The target is an HTH marR-type domain-containing protein from Fodinibius, and the binder is a 91-residue minibinder.

Target sequence: MPILYSKGNISMNLHQKLYCETTGCRMAYVVKEIIRSLKKRFVEEDIDLTVEQFFILNILDNEDGLILQELAEIVDRDKSAVLRHIDGLEENHFVTRVQDESDKRQKILLITKPGMKTLEKARAVDQQLDKEINAEVENIETKEFEDALAKMYQFLSNQ

Starting binder sequence: MSAIERLEEKYNIRPRPLERYPEIFVFDVDIKDVTIVYQKLSSGRVLSLYLPNGKVITFPLPDAIRTAEDVARFILENIDEIQELVEEALQ

The two are predicted to dock like this:
């Protein structure tokens, strides 16, 4: 329910209407809405991915040859939860597991050609949403915002 | 012109290097959405075709096939047979 449109009251700024006073807390609400929008658009475009699977495919596209444990560490999630997402990707033939000859107990996660095609469709949806958001915030320089995000990430990840 | 270059130009079959596993060779096939994987296993050298319907076609390879260029040449020399097998498996 949007708080921003309370009738009979003075107009409130966005920061007060999101139930929190910090930039970090407000960013969390924005991320939630981005994820909700991606989920809706994936359904509209017949993209057979959850948003979590979309993030996993992006990692696998950039880091070919990961094993499940390494993927779980990158996404900072419980290994069983990551396994369930991988099982879903395998059922749709977007990911396959190949033998790691150096450690036969483990399998290497490879994105397949259908997985790459689905990832490209999902990226196009994500890029379109990004363009729409940037159009709404037209007075903010993208490079400076991206630099600030990178600095926040670097600070937080080093603690 | 190398066999890898001929595969890419003639058939849109592209290598995908695995930096962590330089002994594994992957080729992506735009036509029919096939992923081709070469591995040297303890049981022997194999070429596996991962099809978009989940079927996997596996071939044993001669010990002479050792490099990505060797694998690309093998694919080129057998491309018609590989295409027929893929088409039949996809039905």

Every structure and every binding effect described here was computed from models, not measured at the bench, so each one is a prediction.

The first round tried N53D, in a binder loop. The calculation saw no real difference, and the starting design stayed the reference. Binder N53 uses its backbone to hydrogen-bond the target's H93, and D53 kept that bond. Since the side chain takes no part in the contact, exchanging an amide for an acid probably had little to act on.

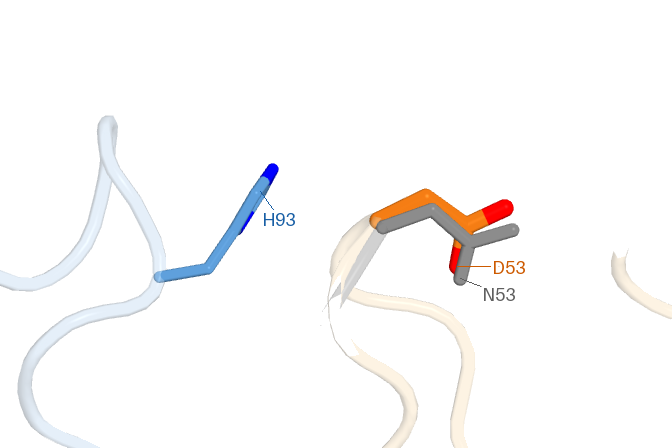
Close-up of N53D, with the old binder side chain in gray, the new one in orange and the target's H93 in blue. Dashes in these pictures mark polar contacts in a single prediction; the text goes by what most predictions agree on, which may be fewer bonds.

Next came S42P, in another binder loop. Predicted affinity was essentially unchanged, so the reference stood. S42 had made two polar contacts, a backbone hydrogen bond to the target's E101 and a side-chain hydrogen bond to its K104. Proline has neither a backbone NH nor a hydroxyl, and P42 held no steady contact with the target. Small shifts appeared elsewhere: binder R20 now packed against the target's D64 and Q39 against its V98, while L18 let go of D64. Those gains may have offset the loss, though the contacts don't settle it.

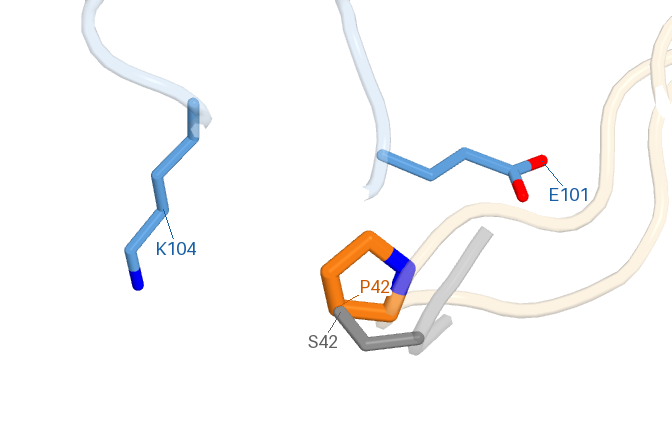
Close-up of S42P, showing the binder's position 42 with the target's E101 and K104.

The third round tested I24L, on the binder's second strand. The modelled interface improved, and I24L was carried forward as the new reference. I24 had only grazed the target's Q99 and I108. L24 settled against V98 and I108, two greasy side chains. Isoleucine and leucine are equally oily and the same size, so the likely benefit is one of shape: leucine's branch sits further out and seems to meet this hydrophobic patch better.

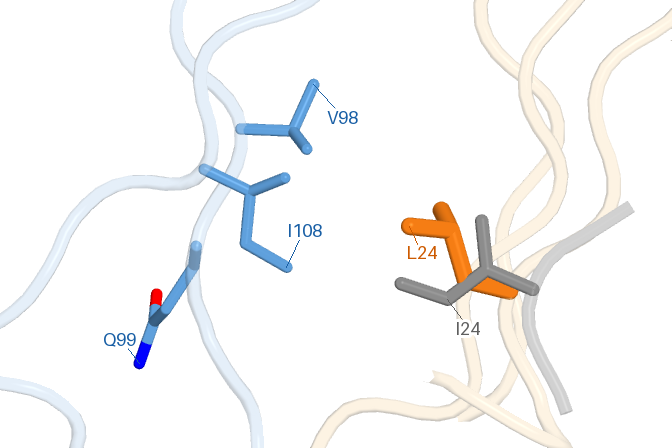
Close-up of I24L, showing the binder's position 24 with the target's V98, Q99 and I108.

N53D was then tried again, this time on the reference carrying L24. Once more the prediction barely moved, and N53 was kept. The backbone hydrogen bond to the target's H93 was present before and after, just as in the first round. The improved strand nearby did not change the picture: the model still seems indifferent to which of these two side chains sits here.

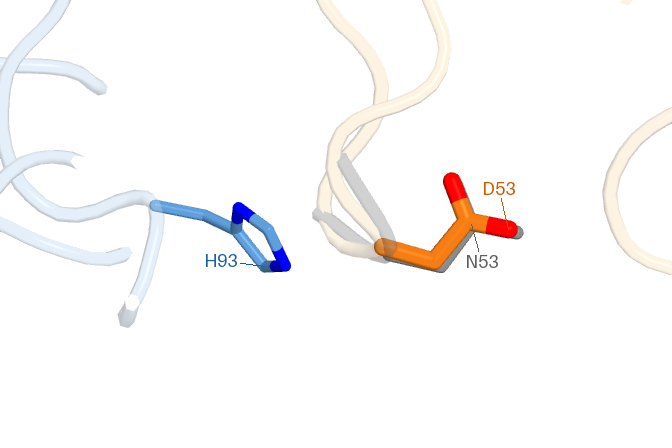
Close-up of N53D on the L24 background, showing the binder's position 53 with the target's H93.

One residue along, G54T replaced a glycine on the binder's fifth strand. This substitution was disfavored by the calculation, and the reference did not change. G54 had hardly met the target's H93, whereas T54 packed against N92 and H93 and made its own backbone hydrogen bond to H93. In exchange, N53 lost its backbone bond to H93, and R20 lost its side-chain hydrogen bond to the backbone of the target's G65. A plausible reading is that the bulkier side chain disturbed contacts worth more than the ones it brought.

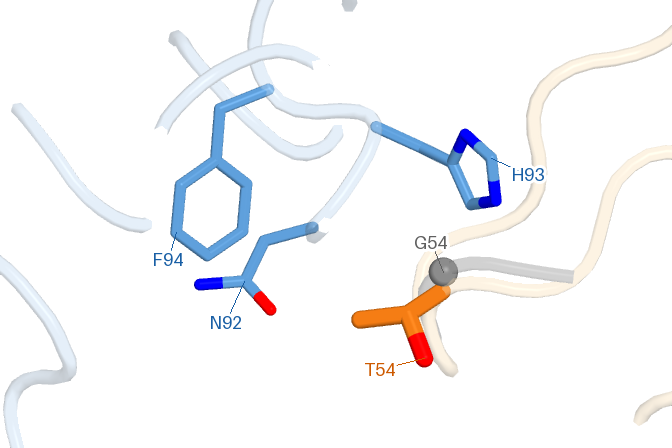
Close-up of G54T, with the old binder laid onto the new pose and the target's N92, H93 and F94 drawn.

Round six turned to K40H, on the binder's third strand. Predicted affinity held level, and K40 remained. Lysine had only a glancing contact with the target's E101, and histidine had the same. Neighbouring L41 picked up packing against the target's Q99, without a visible effect on the ranking. A side chain that lightly engaged probably has little influence either way.

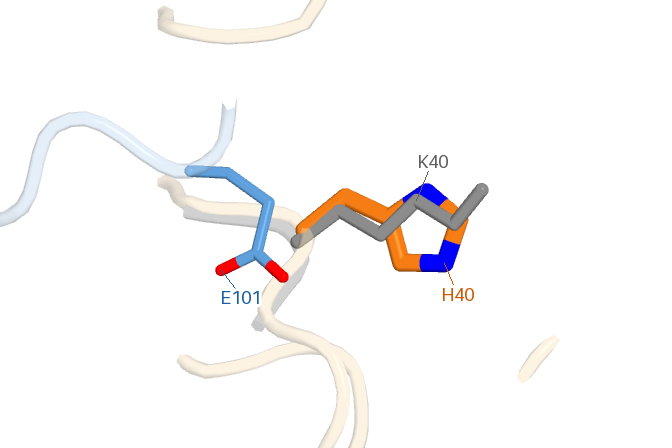
Close-up of K40H, showing the binder's position 40 with the target's E101.

The same position then received K40N, which removes the positive charge altogether. Again the calculation called it even, and the reference was retained. N40 brushed the target's E101 much as K40 had. Opposite charges ought to attract, but the lysine formed no salt bridge in the model, which may be why losing its charge cost nothing noticeable.

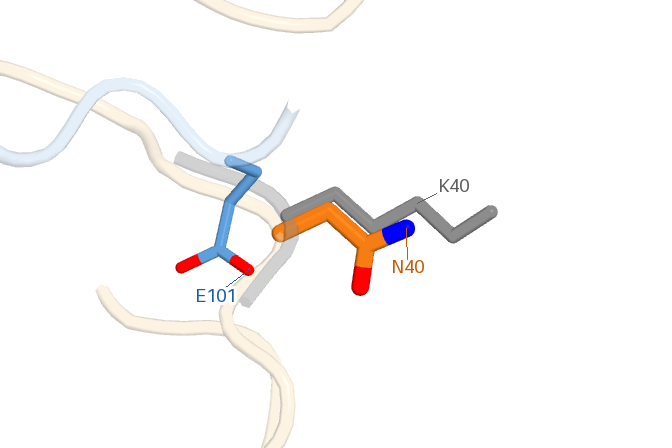
Close-up of K40N, showing the binder's position 40 with the target's E101.

D28E, on the binder's second strand, lengthened an acidic side chain while keeping its charge. It ranked level with the reference, which therefore stayed. D28 had made only slight contact with the target's K113; E28 reached far enough to pack against it, and V37 of the binder gained packing on the target's L110. A longer acid beside a lysine looks sensible on paper, yet the added contact did not register as higher predicted affinity.

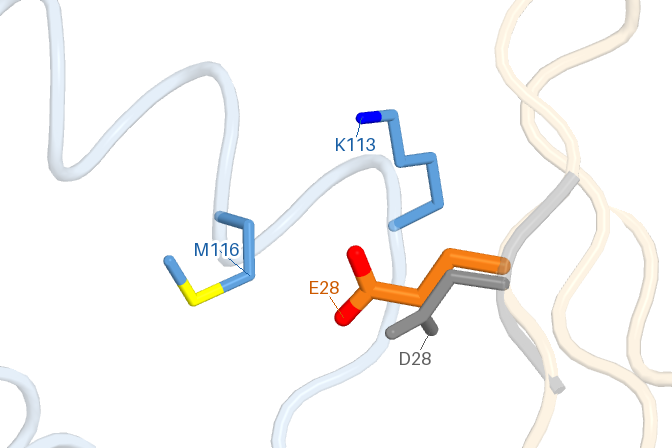
Close-up of D28E, showing the binder's position 28 with the target's K113 and M116.

The ninth round swapped one positive side chain for another with R14K, on the binder's first strand. The outcome was neutral, and R14 was kept. Neither arginine nor lysine had a steady contact with the target here. With the charge preserved and no partner to gain or lose, an unchanged prediction is what one would expect.

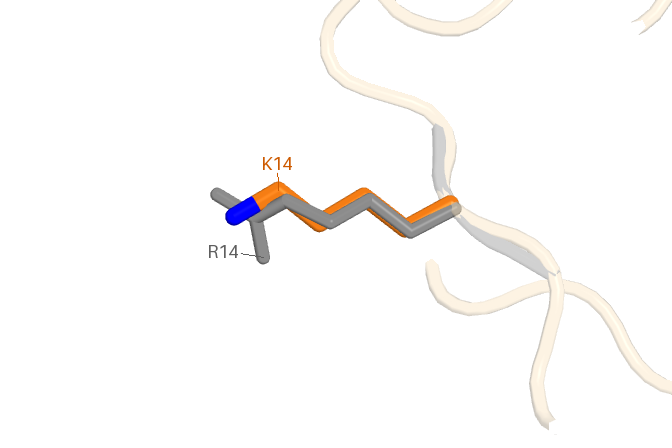
Close-up of R14K, showing the binder's position 14, where no target residue is close enough to be drawn.

K40R brought a third side chain to position 40. Predicted affinity neither rose nor fell to any meaningful degree, and the lysine stayed. R40 skimmed the target's E101, as K40, H40 and N40 had. Two positive side chains, an imidazole and a neutral amide have now given the same answer, so this site appears tolerant in the model.

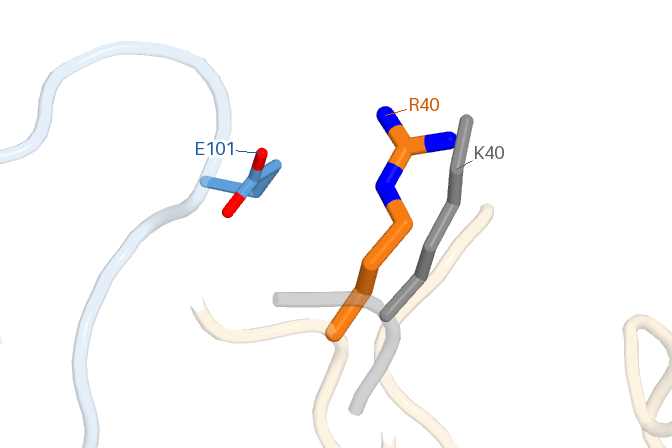
Close-up of K40R, showing the binder's position 40 with the target's E101.

Y21R replaced an aromatic residue in a binder loop with a positively charged one. The calculation placed it on a par with the reference, which was not updated. Y21 had hydrogen-bonded the backbone of the target's G65 and packed on G65 and I108. R21 kept all of that and added salt bridges to the target's E70 and D100. The neighbourhood rearranged, however: binder R20 gave up its own bonds to G65 and E70 for new ones to E63 and D64, E19 gained a backbone bond to D64, and L24 lost its packing on V98. The new charge pairs were probably balanced by those losses.

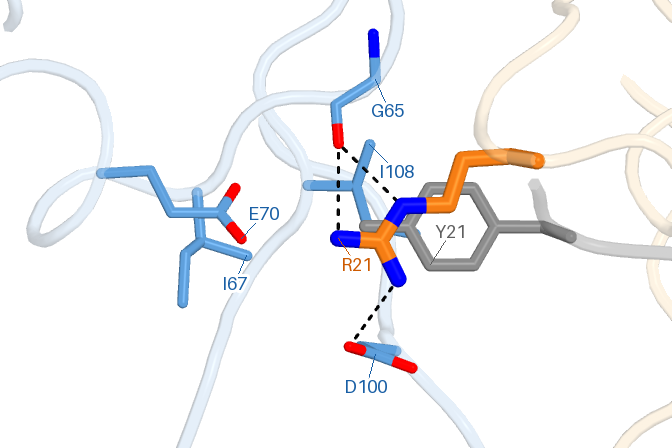
Close-up of Y21R, showing the binder's position 21 with the target's G65, I67, E70, D100 and I108.

Q39F put a large aromatic ring on the binder's third strand. The modelled interface deteriorated sharply, and Q39 stayed. The glutamine side chain had hydrogen-bonded the backbone of the target's Q99. Phenylalanine cannot make that bond; it packed on V98 instead, joined there by V37, while R20 lost its bond to the backbone of G65. The likeliest reading is that the extra greasy contact did not pay for the missing polar one.

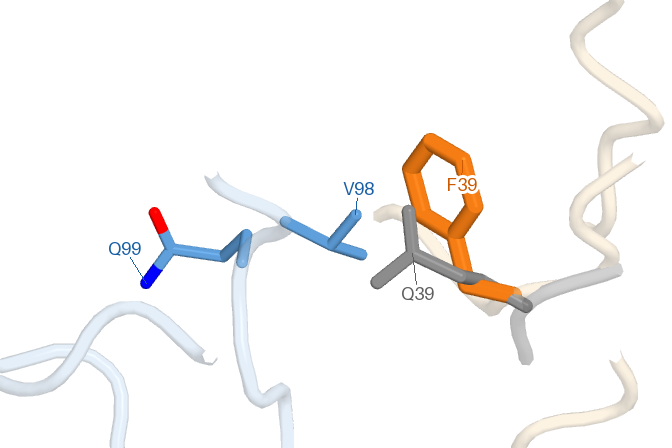
Close-up of Q39F, showing the binder's position 39 with the target's V98 and Q99.

Position 28 came up again with D28F, exchanging an acid for an aromatic ring. Predicted affinity increased, and the reference now carried both L24 and F28. Where D28 had made only slight contact with the target's K113, F28 packed across I111, T112, K113 and M116. Around it, binder T35 gained packing on T112 and V37 on L110, while R16 traded its hydrogen bond to the backbone of I111 for a salt bridge with D61. A broad, oily ring seems to suit this mostly nonpolar stretch better than a small charged group.

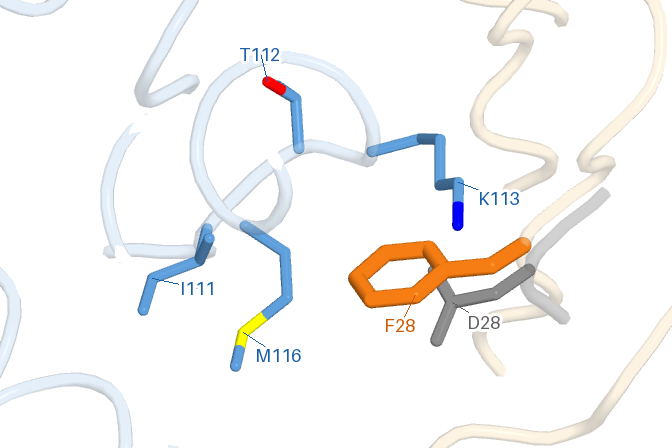
Close-up of D28F, showing the binder's position 28 with the target's I111, T112, K113 and M116.

L18N exchanged a greasy loop residue for a polar one. The prediction came out about even, leaving L18 in place. Leucine had packed on the target's D64 and L110; asparagine had no steady contact with the target at all. Losing both contacts without a clear penalty suggests that L18 contributes little in the model, although the contacts alone don't show why.

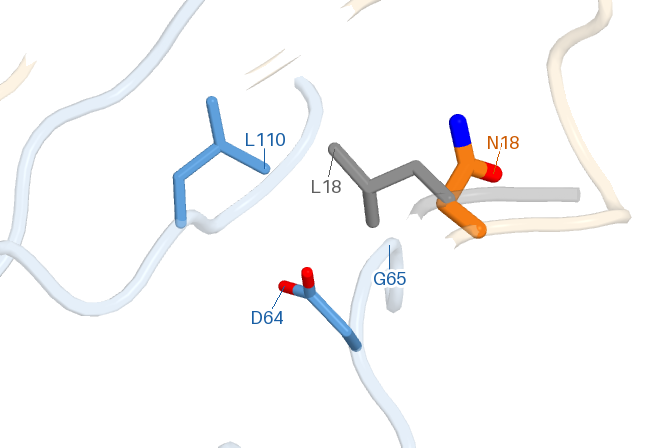
Close-up of L18N, showing the binder's position 18 with the target's D64, G65 and L110.

Y21D returned to position 21 with a short, negatively charged side chain. Predicted affinity was lower, and the tyrosine was retained. D21 lost both the hydrogen bond to the backbone of the target's G65 and the packing on G65 and I108, keeping only light contact with E101 and I108. Nearby, L18 let go of L110 and L24 of I108, while R20 picked up I67, D100 and I108. An acid is too short to replace tyrosine's ring, and its charge is probably unwelcome near the target's own acids.

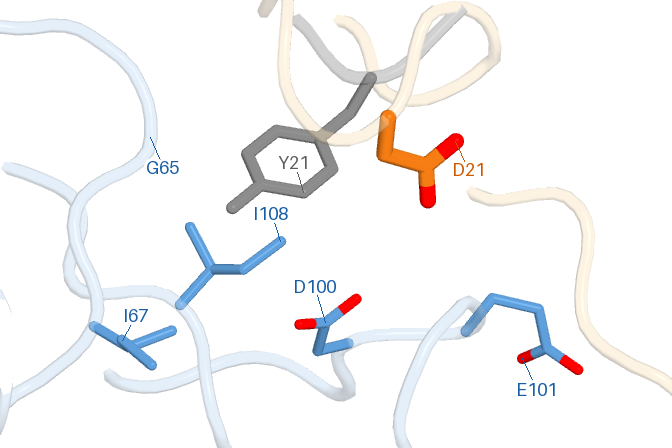
Close-up of Y21D, showing the binder's position 21 with the target's G65, I67, D100, E101 and I108.

F28Y added a hydroxyl to the new aromatic ring. It matched the reference without passing it, so F28 was kept. Y28 preserved the packing on the target's I111, T112, K113 and M116 and gained a side-chain hydrogen bond to the backbone of I111. That extra bond did not show up as higher predicted affinity, which hints that the ring does most of the work here.

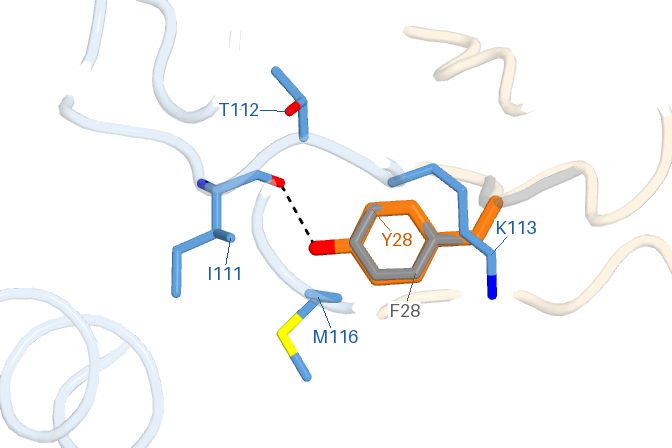
Close-up of F28Y, showing the binder's position 28 with the target's I111, T112, K113 and M116.

L18I made a gentler change at position 18, one oily side chain for another. No meaningful shift was predicted, and L18 remained. I18 kept its packing on the target's D64 but lost L110. Together with the asparagine result, this suggests that contact with L110 from this loop is dispensable in the model.

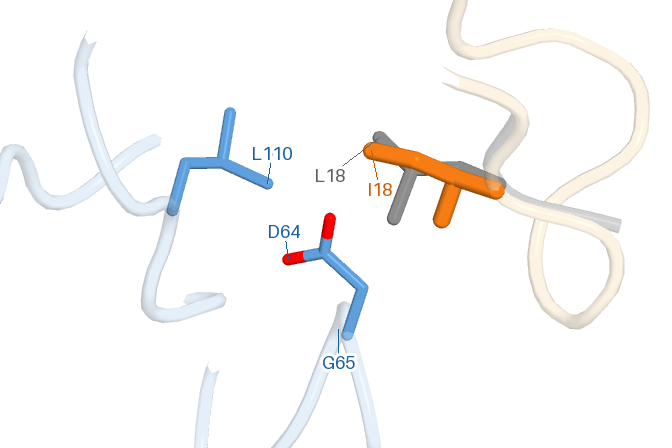
Close-up of L18I, showing the binder's position 18 with the target's D64, G65 and L110.

L24Q replaced the leucine gained earlier with a polar amide. It was strongly disfavored by the calculation, and L24 stayed. Q24 lost the packing on the target's V98 and kept only a touch of I108. New contacts formed elsewhere, including R16 on D61, S42 to E101 and Y50 on V98, but they did not rescue the prediction. A polar side chain facing a hydrophobic patch, with no polar partner in the model, is a likely cause.

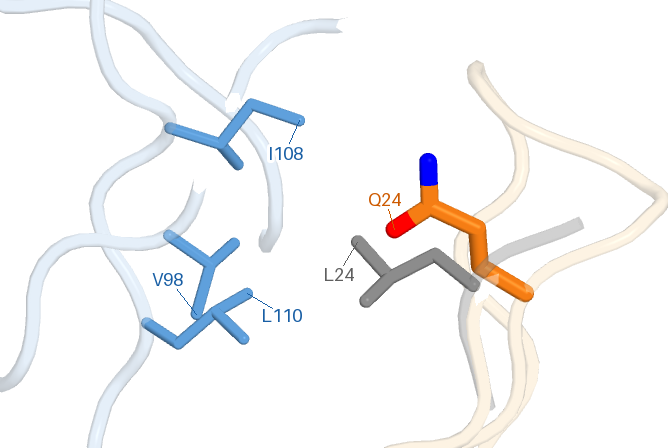
Close-up of L24Q, showing the binder's position 24 with the target's V98, I108 and L110.

The overall best design is therefore the start plus I24L/D28F, and its predicted affinity is far higher than that of the starting design.

Final binder sequence: MSAIERLEEKYNIRPRPLERYPELFVFFVDIKDVTIVYQKLSSGRVLSLYLPNGKVITFPLPDAIRTAEDVARFILENIDEIQELVEEALQ

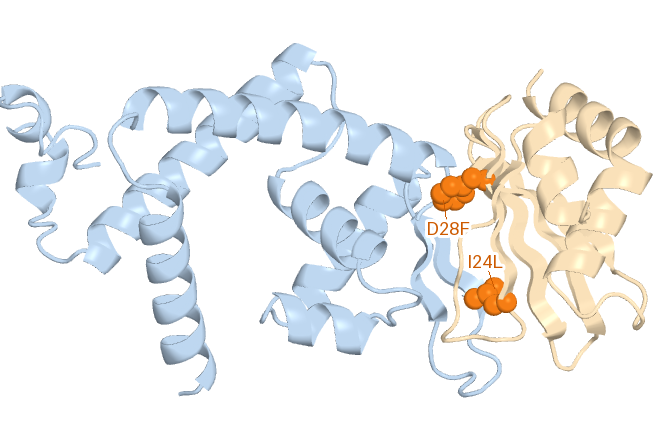
The whole final complex, with the target in pale blue, the binder in pale orange and the side chains that differ from the start as orange spheres.

What does this target want from a binder? Above all, the predictions favor greasy side chains at two strand positions. Position 24 needs a hydrophobic residue facing the target's V98 and I108: leucine ranked above isoleucine, and glutamine fell far behind. Position 28 favors an aromatic ring over I111, T112, K113 and M116; phenylalanine and tyrosine ranked alike, and both acids tried there did without that broad packing.

Polar contacts matter too. Position 39 favors glutamine, which can bond to the backbone of Q99, over a bulky aromatic. Position 21 wants a side chain long enough to reach G65 and I108, whether tyrosine or arginine, and not a short acid near the target's acidic residues. Position 54 is better left as glycine than changed to threonine.

Positions 14, 18, 40, 42 and 53 tolerated everything tried, which makes them reasonable places to change for other reasons. Binder R16, R20, D30 and D33 form salt bridges with the target's D61, E70, K113 and K117 in the final model. They match charges sensibly, but none was varied, so their importance remains an open question.